Client: One tyrosine on my target lies against side chains from both helices of my 66-residue minibinder. The target is an archaeal transcription regulator TrmB N-terminal domain-containing protein.

Its sequence is: MSAEELYEKLPSVTNLKELAKCTLGLQDVELQVYLTLLRGGRMTVRELANVIGKSRPTIQRAVKNLVNRGLALRKEGIIDRGGYYYIYEAAPPDKIKNIIKAKLEDYYQKVLQILEKEEFT

The starting binder is: SEEGREEIRRFMRRLFRRAERILRRLQRKGKGAKTRRLIALAKAFLRQLHSFQEIFENFEENEAAL

Predicted starting complex, target first:
């Protein structure tokens, strides 16, 4: 891949929301779920669906993706009758900053390496 | 946090210095279609880094606005 091709894929980012979506690979609903957990604390899928106004399956997919990316934590609870439920919480903001930093560092190091290589040829 | 902000500042400074060194070397190489194209790309990259620096410097405020 040439430096020119890589640059054409550079995101045109003007705010943190767009930066988070680009670097973390998040859809709008996933970011909304993360923010809801960060501001409101631990929630079940049902609670998130009610607060956000989306279907349970949509929220289930969103929390699954957040957990897979390390942006949310799933915990188990036990109800009085011996059943299980899952409750979700947002990863701390410092953890998110570190994930974004790592992704950008990797991306920009690749861009600079390609640009340096093209410089010598 | 303050530690997190300082880490981001160090990260951004490293990227900025490296991109500037590349741009200066390209400018010293003289003319050629490839070299002019690479200079344009390096300048565009530096502009993008300035945008990201502003975002990172205000991360805690923007975090709350997220």
């Amino acid at each position: 891949m040439s430096a020119e091709e890589l640059y054409e894929k550079l995101p045109s980012v003007t705010n943190l929301k767009e930066l988070a979506k680009c670097t973390l690979g998040l859809q709008d609903v996933e970011l909304q779920v993360y923010l809801t957990l960060l501001r409101g604390g631990r929630m079940t899928v049902r609670e998130l669906a009610n607060v956000i106004g989306k279907s349970r399956p949509t929220i289930q997919r969103a929390v699954k993706n957040l957990v897979n990316r390390g942006l949310a934590l799933r915990k188990e609870g036990i109800i009085d009758r011996g059943g299980y439920y899952y409750i979700y919480e947002a990863a701390p903001p410092d953890k998110i900053k570190n994930i974004i930093k790592a992704k950008l560092e990797d991306y920009y190091q690749k861009v600079l390496q390609i640009l340096e290589k093209e410089e010598f040829t | 946090s303050e530690e997190g902000r300082e880490e981001i500042r160090r990260f951004m400074r490293r990227l900025f210095r490296r991109a500037e060194r590349i741009l200066r070397r390209l400018q010293r190489k003289g003319k050629g279609a490839k070299t002019r194209r690479l200079i344009a790309l390096a300048k565009a990259f530096l502009r993008q880094l300035h945008s990201f620096q502003e975002i990172f410097e205000n991360f805690e405020e923007n975090e709350a606005a997220l």

Consultant: That is target Y108, touched by binder L15 on helix 1 and F45, L49 and F52 on helix 2. All structures and binding effects here are computed estimates that await experimental confirmation. Each mutant is built on the incumbent, the best design so far, and compared with it.

Client: Binder E7, on helix 1, only grazes target K101. Does the E7T mutant represent an improvement in binding?

Consultant: No; predicted binding is neither better nor worse. Threonine rests against target K101, but that contact seems to add little. E7 stays.

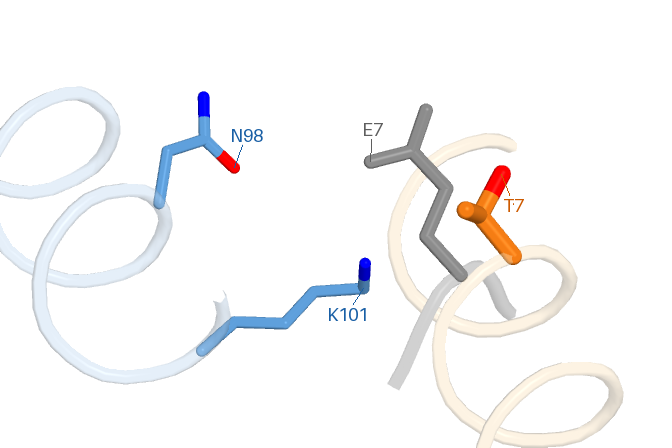
E7T near target N98 and K101, with the old side chain gray, the new one orange and target residues blue. Each close-up shows one of several predicted models, with close polar atoms joined by dashes; the text counts only contacts that most of the models share.

Client: Further along helix 1, I22 sits against target L112, L115 and E116. Would you expect I22N to help engagement?

Consultant: No, it should hinder engagement, so I22 is kept. The mutant cannot be placed reliably on the target, but a polar amide probably makes a poor partner for two leucines.

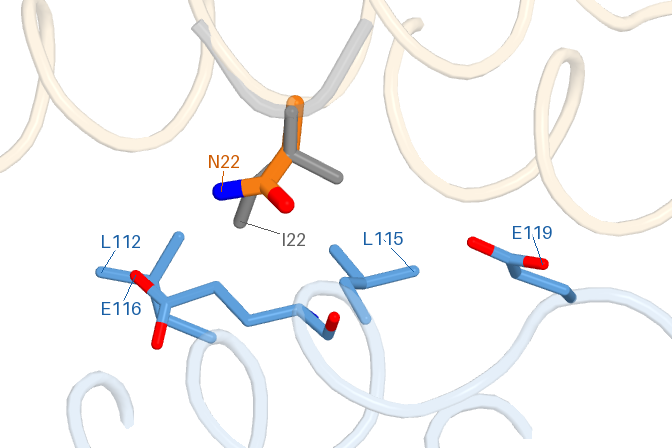
I22N with target L112, L115, E116 and E119.

Client: Binder F52, on helix 2, touches target V13, L19, L104 and Y108. Is it correct that F52H outperforms the incumbent?

Consultant: Correct; it is predicted to bind better and becomes the incumbent. Histidine contacts target L10 and Y108 and hydrogen-bonds to that tyrosine. Binder Q48 also gains target Y7, while binder F11 loses target L104. The likely advantage is a ring that packs while offering the tyrosine a polar partner.

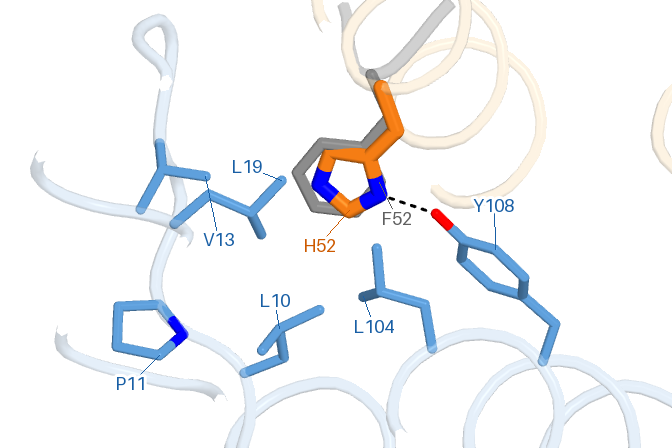
F52H with target L10, V13, L19, L104 and Y108.

Client: Binder R18, on helix 1, lies along target L112, hydrogen-bonds to Q109 and forms a salt bridge with E116. Is R18Y an improvement?

Consultant: No, a predicted regression, and R18 remains. The new contacts are uncertain, but tyrosine lacks the positive charge for that salt bridge, which may explain the loss.

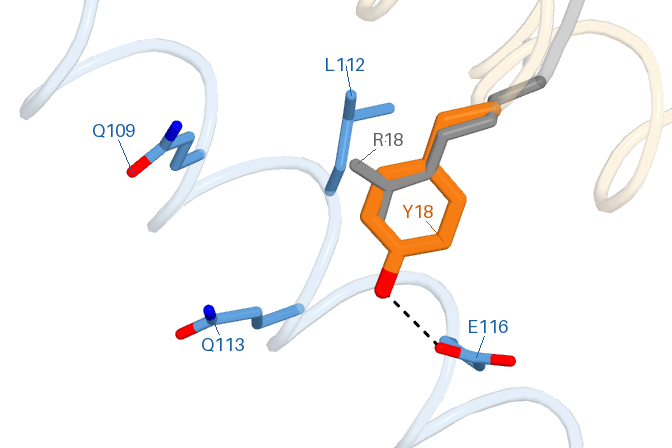
R18Y with target Q109, L112, Q113 and E116.

Client: Binder A64, late in helix 2, has no consistent target contact. Would A64S help?

Consultant: No, modelled engagement seems unaffected. Serine finds no lasting partner either, so alanine stays.

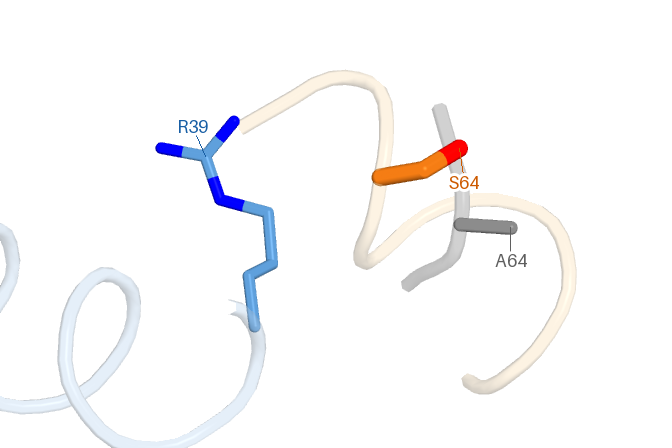
A64S near target R39.

Client: Binder F45, on helix 2, nestles against target Y108, V111 and L112. Is it fair to say F45W outperforms the incumbent?

Consultant: No; it is predicted to underperform. Tryptophan keeps target V111 and L112 and reaches Y7 and L115, but gives up Y108. Binder R18 also loses its hydrogen bond to target Q109. The larger ring apparently fits less well despite its wider reach, so F45 is retained.

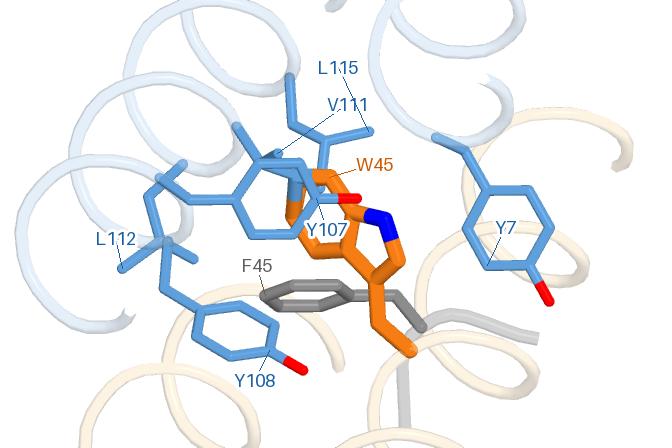
F45W with target Y7, Y108, V111, L112 and L115.

Client: Binder F56, also on helix 2, meets target I100 and L104. Does F56M improve binding?

Consultant: Yes, a predicted improvement, and it joins F52H in the incumbent. Methionine keeps both contacts and adds target L19 and K97. On helix 1, binder I8 gains target K97 and binder M12 gains target Y108. A flexible hydrophobic chain may follow this surface better than a rigid ring.

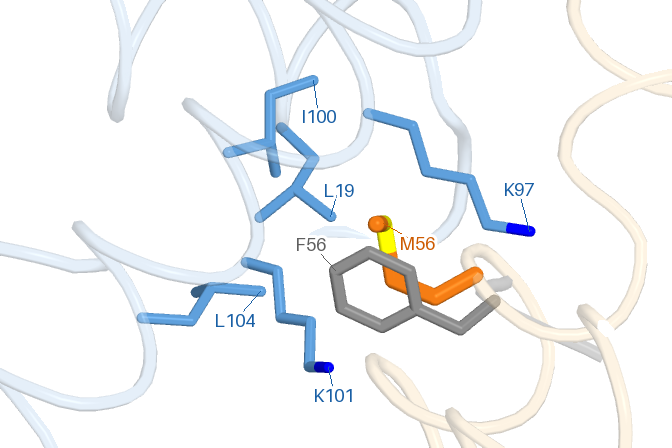
F56M with target L19, K97, I100 and L104.

Client: Binder S51, on helix 2, hydrogen-bonds to the backbone of target V13, in a loop. Would you expect S51R to help?

Consultant: No, engagement looks unchanged in the prediction. Arginine instead touches target T14 and bonds to its backbone, while binder I55 loses contact with that threonine. This seems an even trade, and S51 stays.

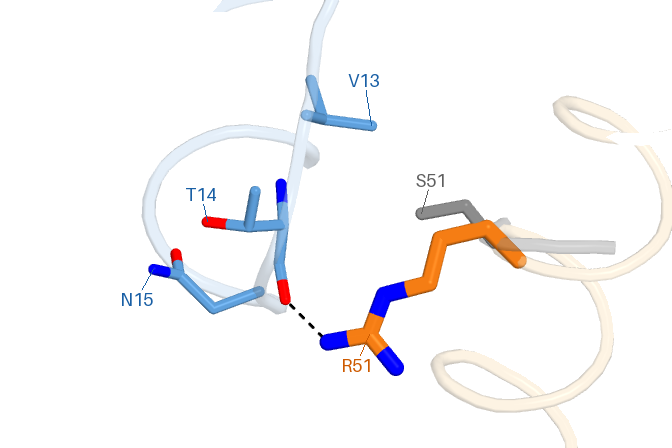
S51R with target V13, T14 and N15.

Client: The binder's L38, on helix 2, leans on target E118. Is it correct that L38E beats the incumbent?

Consultant: Incorrect; it is expected to bind worse and is dropped. Glutamate gains a hydrogen bond to the backbone of target A3 but still lies against E118, like charge beside like. Binder K34 loses its packing and backbone hydrogen bond with target E118, and binder I8 loses target K97. Repulsion plausibly outweighs the new bond.

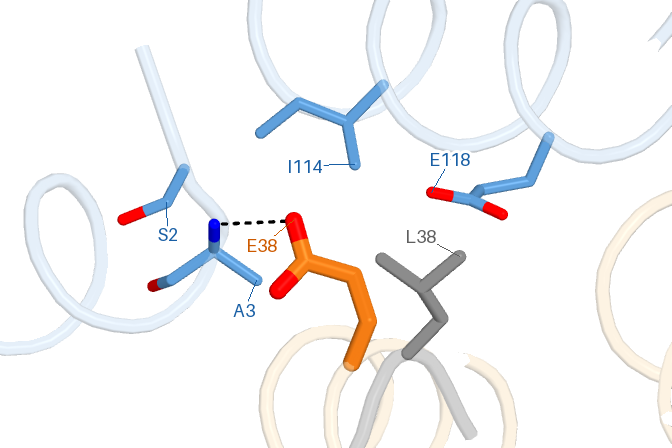
L38E with target A3 and E118, the old binder laid onto the new pose.

Client: Binder L49, midway along helix 2, touches target Y108. Does L49P represent an improvement?

Consultant: No, a large predicted regression, so L49 stays. There is no dependable model of how this mutant sits. Proline lacks the amide hydrogen a helix needs, and here it probably distorts the stretch carrying binder F45 and H52.

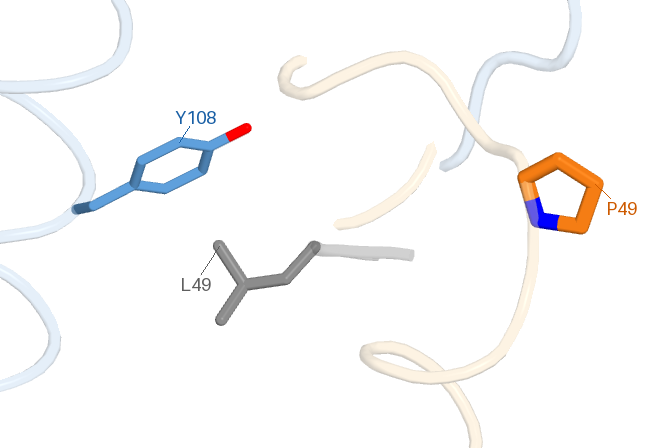
L49P with target Y108, the mutant laid onto the earlier design's pose.

Client: Binder E63, near the end of helix 2, now contacts target L38 and P93, with a backbone hydrogen bond to R39. Would E63L help engagement?

Consultant: Yes, it is predicted to help, and it is carried forward. Leucine preserves those contacts and adds target L16 and L35. Binder F59 gains target I96, though binder R25 stops packing against target E119. This leucine-rich patch likely prefers a nonpolar neighbour.

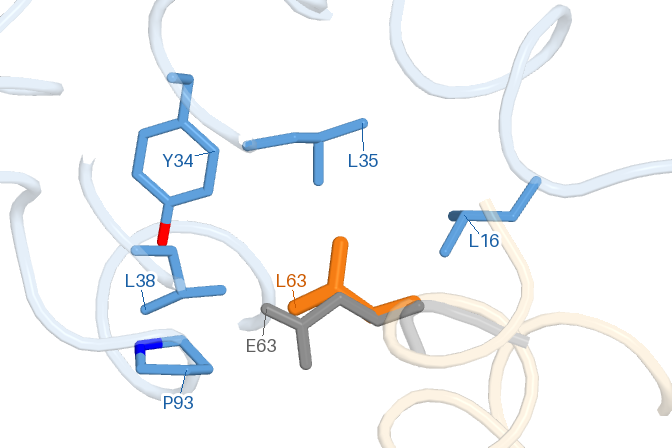
E63L with target L16, L35, L38 and P93.

Client: Binder H50, on helix 2, makes no stable contact with the target. Is it correct that H50Y outperforms the incumbent?

Consultant: Incorrect; computed performance is on par, and H50 stays. Binder L66 gains a backbone hydrogen bond to target R39, but the tyrosine itself finds no partner, which probably explains the tie.

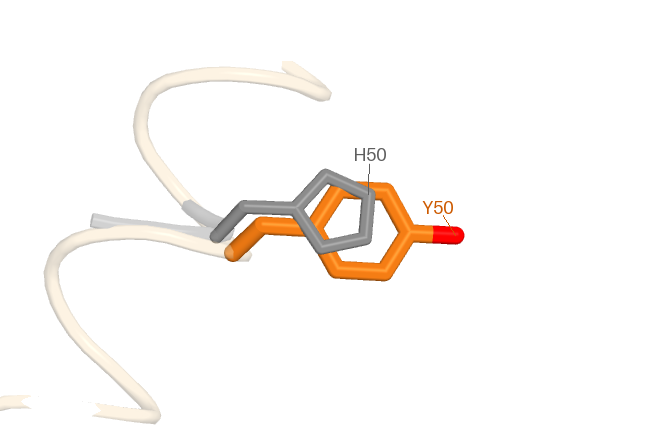
H50Y, with no target residue close enough to draw.

Client: Binder I8, on helix 1, rests on target K97 and K101. Does I8Q improve binding?

Consultant: No; modelled binding is neither better nor worse, so I8 remains. Glutamine keeps only target K101. Among other shifts, binder L15 gains target L112, while binder F11 loses target K101 and Y108. Gains and losses appear to cancel.

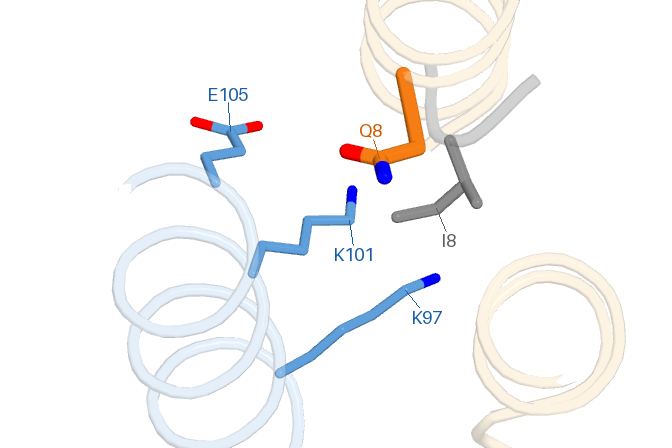
I8Q with target K97, K101 and E105.

Client: Binder L63 sits among target L16, L35, L38 and P93, its backbone bonded to R39. Would you expect L63K to help?

Consultant: No, it should hinder engagement, and L63 stays. Lysine retains only target P93. Binder M56 loses target K97, and binder F59 loses target P93 and I96. With glutamate and lysine both trailing leucine, hydrophobic packing seems to matter more here than either charge.

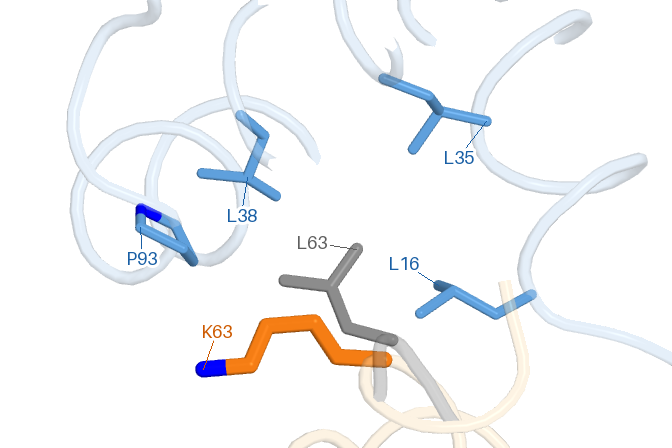
L63K with target L16, L35, L38 and P93.

Client: In this incumbent, binder A64 has a backbone hydrogen bond to target R39. Is it fair to say A64S comes out ahead in this setting?

Consultant: No; predicted performance is on par, so A64 is kept. Serine makes the same bond, and binder I8 slips off target K101. A backbone contact presumably gains little from this side-chain swap.

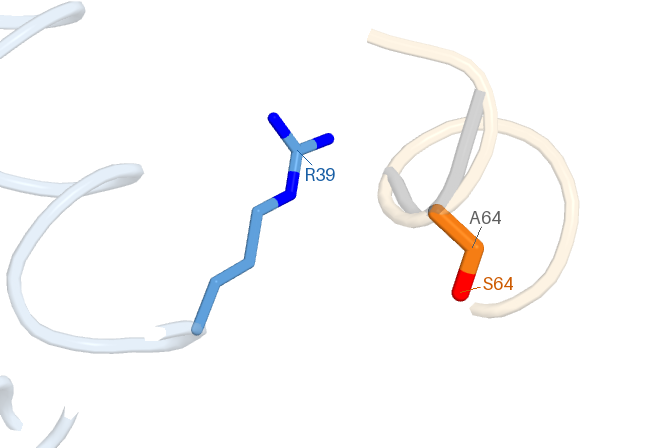
A64S beside target R39.

Client: Binder L15, within helix 1, lies against target Y108. Does L15P represent an improvement?

Consultant: Yes, a predicted improvement, and it becomes the incumbent. Proline still touches target Y108. Binder F11 regains target L104 and binder L66 gains a backbone bond to target R39, while binder H52 and M56 lose target L19 and L104, respectively. These contacts do not clearly explain the result, since proline usually disfavors a helix.

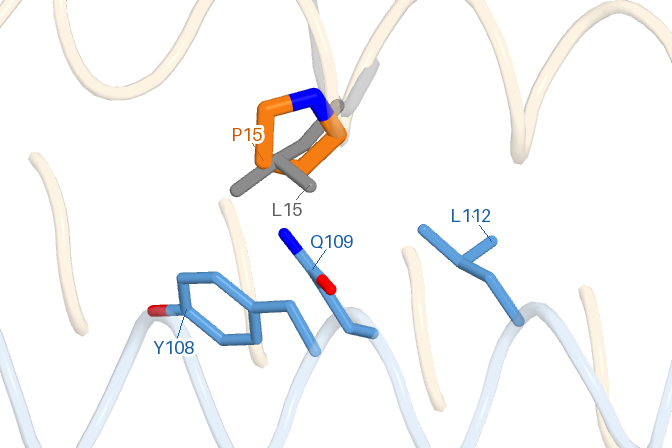
L15P with target Y108, Q109 and L112.

Client: Which design is best overall?

Consultant: The one with the mutations L15P+F52H+F56M+E63L. It is predicted to bind far better than the start, and its interface is modelled with confidence.

Its sequence is: SEEGREEIRRFMRRPFRRAERILRRLQRKGKGAKTRRLIALAKAFLRQLHSHQEIMENFEENLAAL

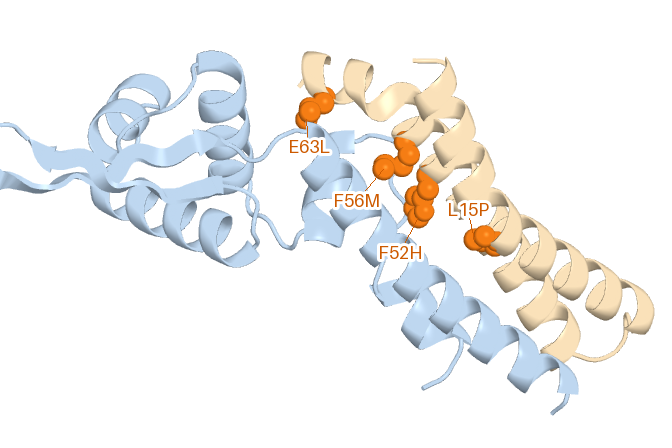
The whole final complex, with the target pale blue, the binder pale orange and the side chains that differ from the start as orange spheres.

Client: So what does this target want from a binder?

Consultant: The predictions favor a mostly hydrophobic face built around target Y108. Binder F11, M12, P15, F45 and L49 surround that tyrosine, and H52 supplies a hydrogen bond. Fit appears to count for more than bulk: phenylalanine is preferred to tryptophan at binder position 45, while histidine at 52 and methionine at 56 are preferred to phenylalanine.

On either side, they favor aliphatic residues against the target's leucines: binder I22 by target L115, and binder L63 by target L16 and L38. Arginine at binder position 18 suits target E116. The mutations tried at binder positions 7, 8, 50, 51 and 64 make little predicted difference.

They disfavor asparagine at binder position 22, tyrosine at 18, glutamate or lysine at 63, and an acid at 38 facing target E118. Proline depends on its place: it is favored at binder position 15, but strongly disfavored at 49, in the middle of the helix that carries most of the interface.